The starting design is an antibody Fv set against RuvA, a subunit of the Holliday junction branch migration complex, from a Marinimicrobia bacterium. Every structure and binding change described here is a computational prediction, not a laboratory measurement.

Target: MIESIKGILNKKDPTLAIIDVGGIRLGVNITLSTYEKLGDIDASIELLTYLNVREDIMELYGFFDSSERYLFKQLTSVNGIGPKSALNILSGTSPNSFKKNIINGDIGSLTSIPGIGTKTAKRIIIELKDKFIDGGETVDLGFQLDSNEKDTIDDVVKVLLSLGYNRNLIDKAVSKIATKEVLKDDLENIIKMTLKKL

Starting design: VH: QVQLQQSGAELVKPGASVKLSCKASGYTFTSGVSQWVKQRPGQGLEWIGEINPDNDEENYNQKFKGKATLTVDTSSSTAYMQLSSLTSEDSAVYYCANLGGVLLYWGQGTTLTVSS VL: DVVMTQTPLSLPVSLGDQASISCRSSQSLLDDDGNNYLHWYLQKPGQSPKLLIYKASNRASGVPDRFSGSGSGTDFTLKISRVEAEDLGVYFCSQQYESSLTFGGGTKLEIK

Co-folded model of the target and the binder:
Amino acid sequence: MIESIKGILNKKDPTLAIIDVGGIRLGVNITLSTYEKLGDIDASIELLTYLNVREDIMELYGFFDSSERYLFKQLTSVNGIGPKSALNILSGTSPNSFKKNIINGDIGSLTSIPGIGTKTAKRIIIELKDKFIDGGETVDLGFQLDSNEKDTIDDVVKVLLSLGYNRNLIDKAVSKIATKEVLKDDLENIIKMTLKKL
Amino acid sequence: QVQLQQSGAELVKPGASVKLSCKASGYTFTSGVSQWVKQRPGQGLEWIGEINPDNDEENYNQKFKGKATLTVDTSSSTAYMQLSSLTSEDSAVYYCANLGGVLLYWGQGTTLTVSS
Amino acid sequence: DVVMTQTPLSLPVSLGDQASISCRSSQSLLDDDGNNYLHWYLQKPGQSPKLLIYKASNRASGVPDRFSGSGSGTDFTLKISRVEAEDLGVYFCSQQYESSLTFGGGTKLEIK
């Protein structure tokens, strides 16, 4: 429910940023990559977030870009990978190398990432490989998608990829046209609308 | 302030086992992968292995499989390394370090002396 | 295992001179995002190692700008533009691209 936070950087270390938002100091769990991109103490900062809520725990996770947050969400969807493990994994690799190793089923390269053993590497490949091969990475639209809406976006992306368009251009075009209303339209019409924004 | 505080020097006999500790503070312990490194006197650094405190998964340098056993206690934010069947070649300074493969923080080292 | 080869083993320098240390890996350390998983550490006498440079060219916090790292793939260089007495010690490179983290043999920087 918390999409992002914007505030003043009060403290930082490689695993945690404390951000002052109007007098409320929020602890935000971060990756090493996000830590490297934090500015000086007292600088203004904005992080994309993921709020983890359990019975007696509320934990905030922060990311500099949506690609990193997307991978975090995908990792936490794998059985046996919690949010802290997902942060560890993301701190030891980069997005494109990680996706490539999963697509190729490269257990050896995945286990070279600190904190990934063979068991975890196999689970990651089993659960995520097909998502990354088929362009199943979900475009971040800033609102929640149901399964039908997600399938529709995936189909639009697959069609445009088969036509030779660049994935980044497709994502930008989809983000410009996609609304709850538009996603109810026929697939052909959504593709036509998306093509006009390419 | 991140701090890795290692246990004190050990003097042990050949054939014994020893358990070294590394207490972490100043960061979220389960967010960092704990690393262990060996350095014999006047020699370079040798990676022993790592343990992920979030799920207890371990990776070892093949050379140290059967020699070293890594564990963690998340309630005390402490990583442990047990060395078994000690020989004089195990006499070294042992470091704990984190985070992950970039060894940003290092403990002060524990000197292990294996002597008859 | 990725073998890391450092040269020279010993590097005597005068204060104020430039120093250059080479590290070569048996395999490329470059990933698909352009990161080189090569790190440099300094171990001063009687101390634990300290991170100087991570991912080939990025200075760690508090490291003076007279330290610079360069290179890509298999060949990497650490340069010290003006050696100071506090720079003395043993320099290690390491790789974090393969499953076993490995270190170079070290380069001892000493004043002469």

Numbering runs sequentially along each chain rather than following an antibody scheme. H: and L: mark the heavy and light chains, and unprefixed residues belong to the target.

CDR-H2 lies along the target's P114–G117 loop, hydrogen bonding to its backbone and to the nearby helix residues S85, N88 and T120. H:V33 rests against N88, P114 and G115, while CDR-H3 reaches P14, T15 and L32. On the light chain, three aspartates in CDR-L1 face the stretch from S94 to K100, L:K55 forms a salt bridge with E36, and CDR-L3 meets S112 and P114. This design is the first template, the running best on which each step is made and against which it is judged.

## Step 1: L:D33L and L:Y97Q

L:D33 lies against S94 and N96 and hydrogen bonds to both, including the N96 backbone. L:Y97, in CDR-L3, only grazes S112.

The pair underperforms in silico, and the variant cannot be placed reliably on the target. Leucine's side chain cannot make the aspartate's hydrogen bonds, which is a plausible cause, though the tyrosine change may also contribute.

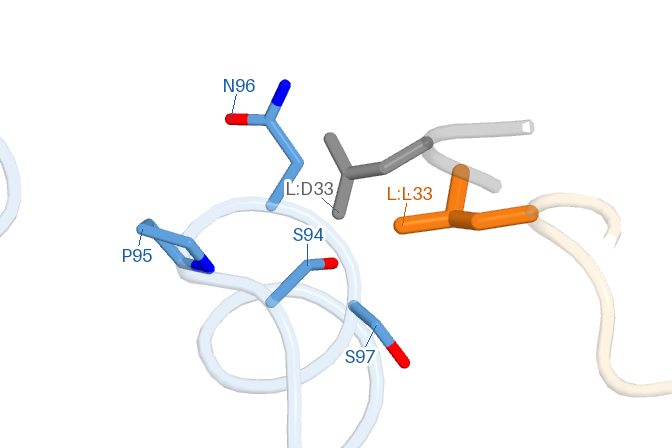
L:D33L near S94, P95, N96 and S97, with the old side chain in gray, the new one in orange and target residues in blue. Here and below, any dashes link polar atoms that lie close in one sampled model; only those that persist from model to model count as bonds in the text.

## Step 2: H:S31D and L:D31N

H:S31, in CDR-H1, rests against T15, and L:D31 hydrogen bonds to S94. These mutations add a negative charge at the first site and remove one at the second.

Predicted binding is sharply reduced. With no trustworthy pose, the new contacts are unknown. Both changes preserve size fairly well, so the shift in charge is a suspect, but their effects cannot be separated.

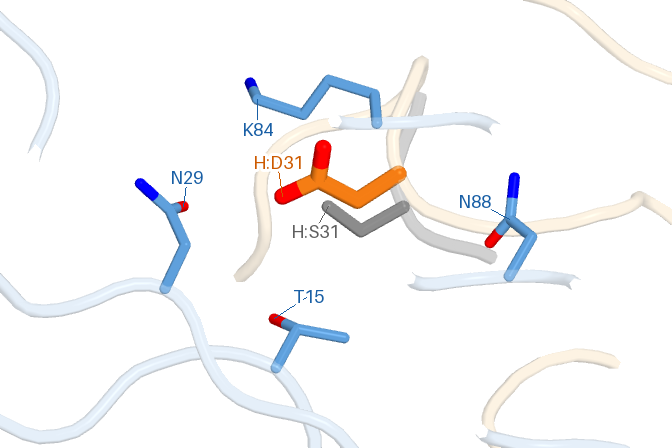
H:S31D overlaid on the template's pose, with T15, N29, K84 and N88.

## Step 3: H:N52T

In CDR-H2, H:N52 lies against G115 and links two parts of the target, hydrogen bonding to N88 and to the G115 backbone.

Threonine underperforms in silico and leaves the docking uncertain. Its shorter, branched side chain probably cannot span the two partners as the asparagine amide does.

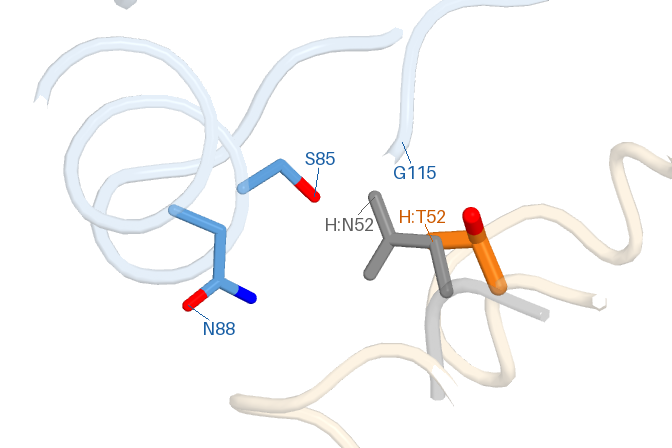
H:N52T with S85, N88 and G115.

## Step 4: H:S31D and L:Q96Y

The aspartate again replaces the serine beside T15, now accompanied by a tyrosine in place of L:Q96, which sits against P114.

This combination reduces predicted binding, and no dependable pose emerges. The ring may be too bulky for the space beside P114. H:S31D has now appeared in two weaker variants, but neither tests it alone.

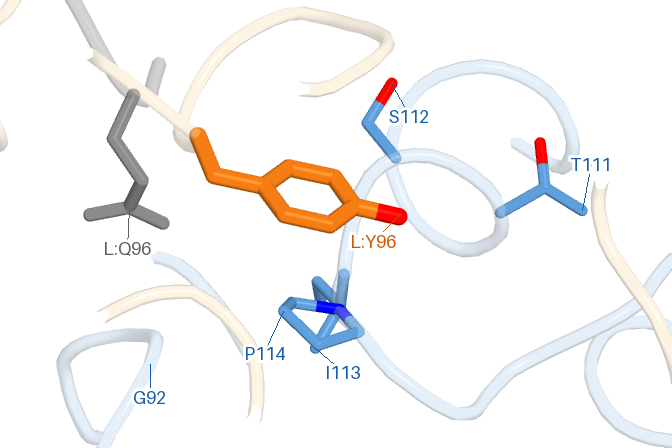
L:Q96Y with G92 and the T111–P114 stretch.

## Step 5: L:D33Y and L:Y37D

Aspartate and tyrosine trade places within CDR-L1. L:D33 holds the hydrogen bonds to S94 and N96, while L:Y37 brushes G92, T93 and S94.

The variant underperforms by a wide margin in silico, and its position on the target is unresolved. The loop keeps its composition, which suggests that the placement of the small carboxylate and the large ring matters more than net charge.

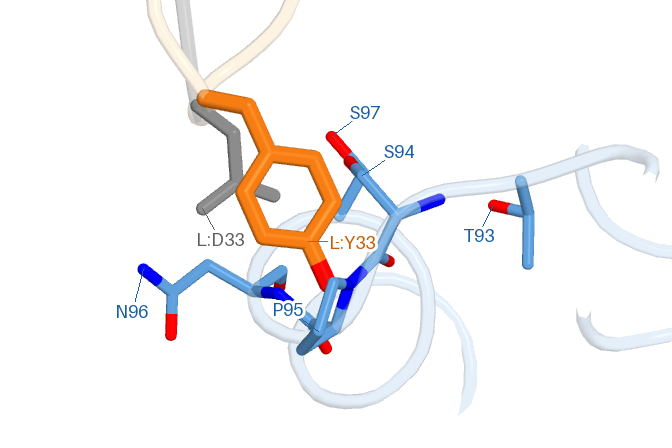
L:D33Y overlaid on the template's pose, beside T93 through S97.

## Step 6: H:L99H and L:D31E

H:L99, in CDR-H3, makes contact with P14 and T15. L:D31, the hydrogen-bond partner of S94, is lengthened by one carbon while keeping its charge.

Predicted binding is reduced, again without a convincing pose. A polar imidazole may suit the proline surface less well than leucine, or glutamate may overshoot S94.

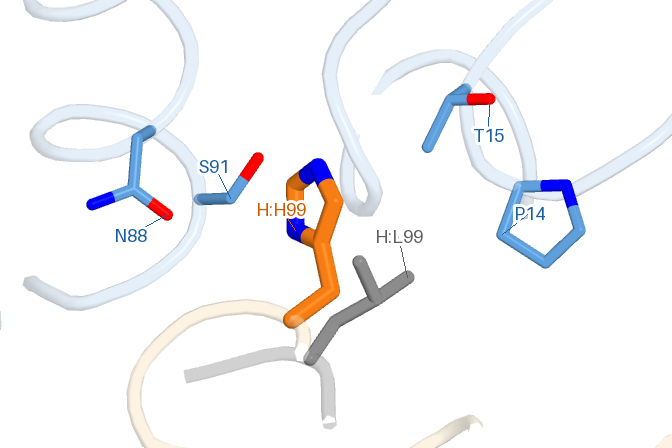
H:L99H with P14, T15, N88 and S91.

## Step 7: H:D54E

H:D54, in CDR-H2, lies against K84 and S85 and hydrogen bonds to both the side chain and backbone of S85.

Predicted binding is essentially unchanged, so the template keeps its aspartate. Glutamate retains the bond to the S85 side chain and shifts its backbone bonds to G82 and K84. Elsewhere, H:Y105 and L:Y37 gain hydrogen bonds, while two contacts with P14 lapse. The start of this helix seems to offer enough donors for an acid of either length.

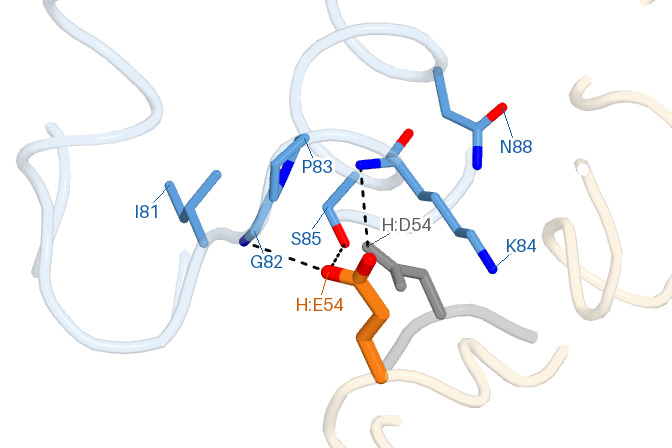
H:D54E alongside I81 through S85 and N88.

## Step 8: L:E98Q and L:S99L

These CDR-L3 neighbors both face S112. L:E98 makes only a glancing contact, and L:S99 sits against it.

Predicted binding is greatly improved, and the variant becomes the template. L:Q98 settles against S112. L:L99 covers both S112 and P114, and its backbone hydrogen bonds to that of S112. A nonpolar side chain against the proline, with the two main chains paired, is a likely source of the gain, although removing the glutamate's charge may share the credit.

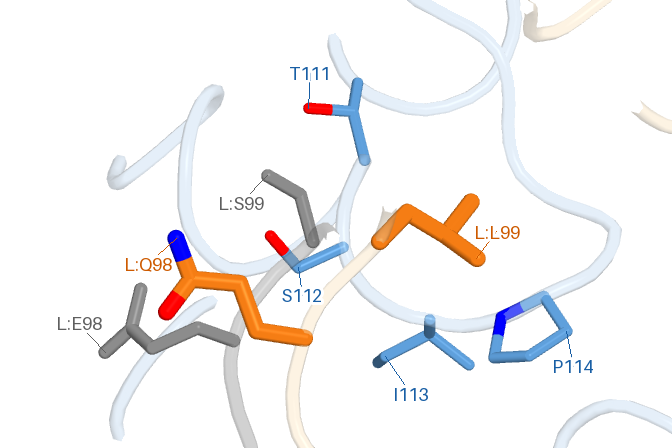
L:S99L and L:E98Q with T111, S112, I113 and P114.

## Step 9: H:E57S

In the new template, H:E57 of CDR-H2 lies across G117, K119 and T120. It hydrogen bonds to the backbone of all three and to the T120 hydroxyl.

With serine here, the design underperforms in silico. Of those interactions, only the G117 backbone bond survives. Exposed amides at the start of a helix are natural partners for a carboxylate, and serine probably lacks both the reach and the charge to engage them fully.

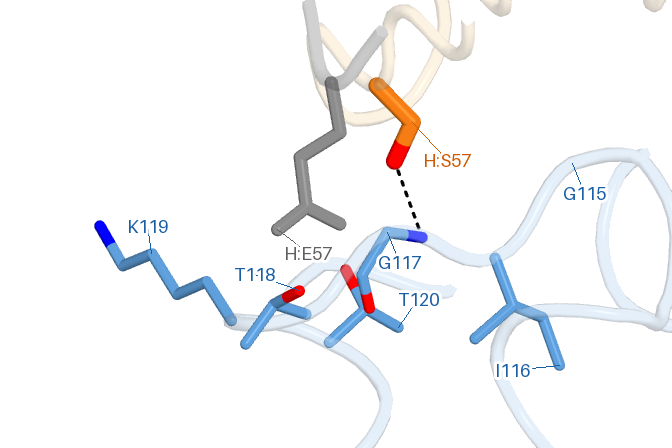
H:E57S with the G115–T120 stretch.

## Step 10: H:N59L and L:D33I

Two polar residues become aliphatic. H:N59 hydrogen bonds to the I116 backbone, and L:D33 to S94 and N96.

The result is a large reduction in predicted binding, with no well-defined pose. Neither new side chain can hydrogen bond, so target groups may be left without partners. All three replacements of L:D33 have come in weaker designs, though always with a second mutation.

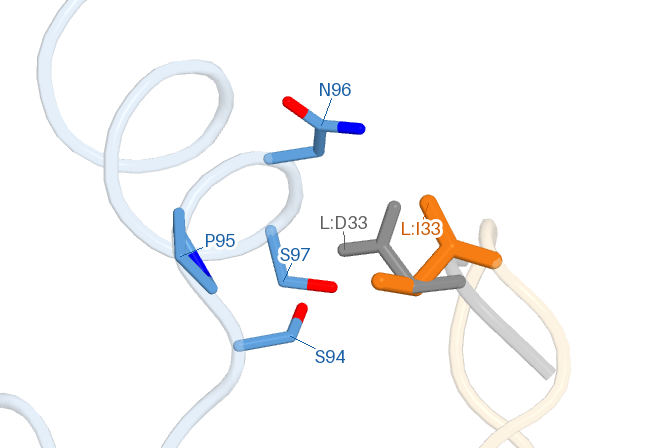
L:D33I with S94, P95, N96 and S97.

## Step 11: H:Y105F and L:L99I

H:Y105, in CDR-H3, rests against T15 and hydrogen bonds to D13 and T15. L:L99 is the recently added leucine over S112 and P114.

Conservative as they are, these mutations reduce predicted binding. Phenylalanine still contacts T15 but loses both hydrogen bonds. Isoleucine only skims T111, S112 and P114, and the backbone pairing with S112 disappears, as does the bond from H:N59 to I116. Branching close to the backbone may spoil the fit in CDR-L3, but the missing hydroxyl could matter too.

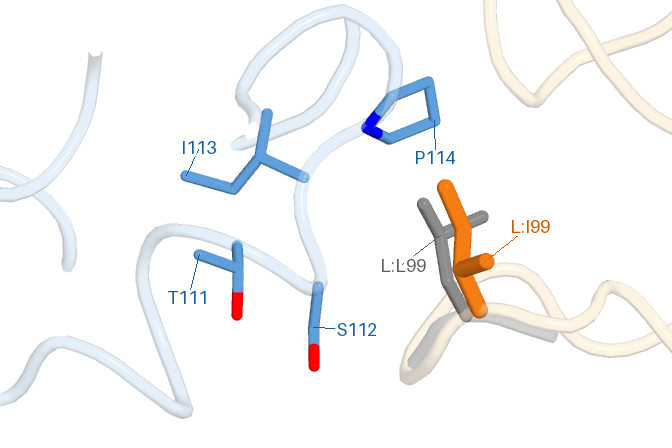
L:L99I with T111, S112, I113 and P114.

## Step 12: H:S34M and H:G100F

H:S34, in CDR-H1, has no lasting contact with the target. H:G100, in CDR-H3, comes just within reach of P14, T15 and N88.

The double mutant outperforms the template in silico and replaces it. The phenylalanine lies against T15, while the methionine still makes no persistent target contact. H:S31 now touches K84 and bonds to N88 through its backbone, although H:Y105 loses its bond to D13. The ring may fill a gap, or either mutation may reshape the heavy-chain loops.

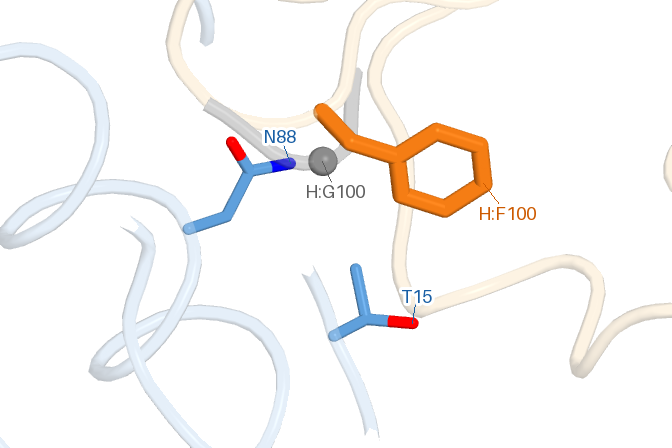
H:G100F with T15 and N88.

## Step 13: L:D31Y and L:Y37L

In the current template, both of these CDR-L1 residues hydrogen bond to S94.

Predicted binding is reduced. The new tyrosine spreads over T93, S94 and S97, but the leucine scarcely reaches G92, and neither bonds to S94. L:D32 picks up that serine while losing its S97 bond and its salt bridge with K100, and L:D33 loses the N96 backbone. The added ring contact apparently does not make up for a disturbed polar network.

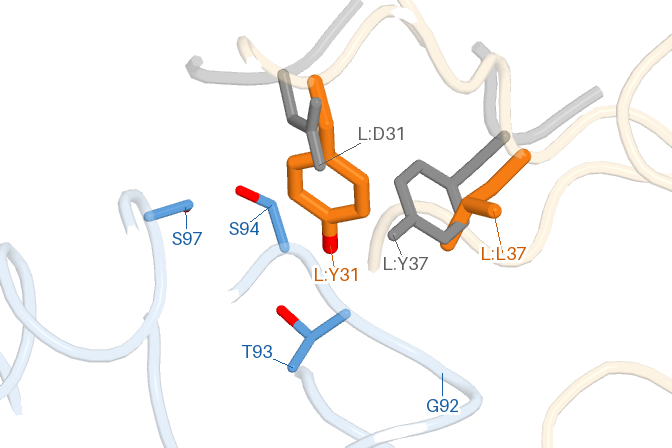
L:D31Y and L:Y37L with G92, T93, S94 and S97.

## Step 14: L:N58K

L:N58, in CDR-L2, sits at the edge of the interface in faint contact with E36.

Lysine leaves predicted binding about the same and is not carried forward. It lies against E36 without forming a salt bridge, and L:Y54 loses a hydrogen bond to that glutamate. With L:K55 already close by, a second positive charge may have little to add.

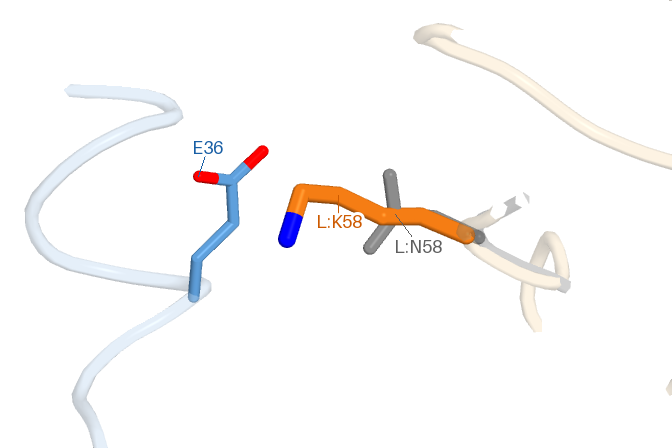
L:N58K beside E36.

## Step 15: H:V33F

H:V33, in CDR-H1, now contacts P114 and G115.

Phenylalanine improves predicted binding and is kept. The ring retains both contacts and extends to S85, N88 and I89, so it probably fills space between loop and helix that valine leaves open. H:T28 gains a hydrogen bond to K84, and H:N55 one to the G80 backbone. Meanwhile H:F100 loses its T15 contact, and CDR-L1 gives up two hydrogen bonds.

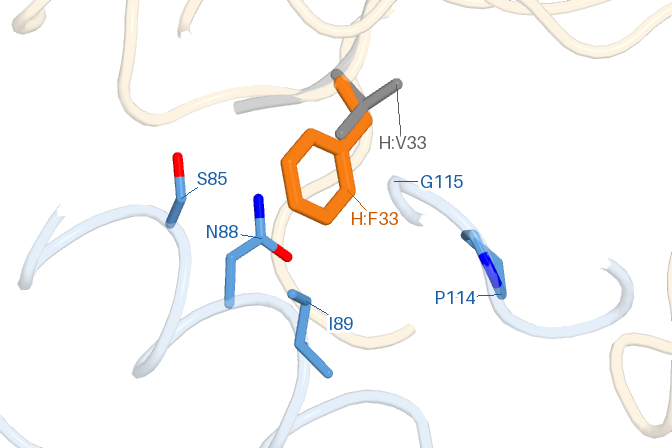
H:V33F with S85, N88, I89, P114 and G115.

## The final design

The best design overall is that of step 15, carrying H:V33F, H:S34M, H:G100F, L:E98Q and L:S99L. It far outperforms the start in silico, and its interface is predicted with confidence.

Final design: VH: QVQLQQSGAELVKPGASVKLSCKASGYTFTSGFMQWVKQRPGQGLEWIGEINPDNDEENYNQKFKGKATLTVDTSSSTAYMQLSSLTSEDSAVYYCANLFGVLLYWGQGTTLTVSS VL: DVVMTQTPLSLPVSLGDQASISCRSSQSLLDDDGNNYLHWYLQKPGQSPKLLIYKASNRASGVPDRFSGSGSGTDFTLKISRVEAEDLGVYFCSQQYQLSLTFGGGTKLEIK

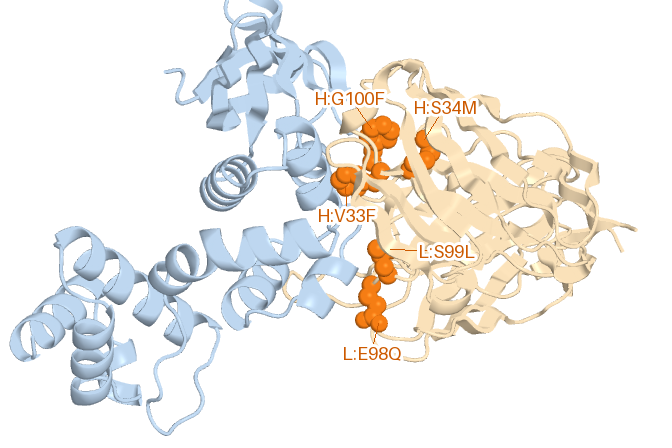
The whole final complex, with the target in pale blue, the binder in pale orange and the side chains that differ from the start as orange spheres.

## What this target wants

The predictions favor well-fitted nonpolar side chains around P114: an aromatic ring at H:33 reaching toward I89, and leucine at L:99, introduced together with glutamine at L:98. H:M34 and H:F100 are favored as a pair, though final contacts do not explain why.

Around this center, the predictions favor polar groups that satisfy the target's exposed backbone. H:E50 and H:N52 bond to G115, H:N59 to I116, and a long acid at H:57 to G117, K119 and T120. H:54 accepts either acid beside S85. CDR-L1 does best with its aspartates facing S94 through K100 and its tyrosine at L:37, while L:K55 pairs with E36.

The clearest changes to avoid are shorter side chains at H:52 and H:57. Paired mutations also argue, less directly, against replacing L:D31 or L:D33, putting an acid at H:31 or using isoleucine at L:99. Added bulk is favored where it fills a gap, and tends to lower predicted binding where it displaces a hydrogen bond.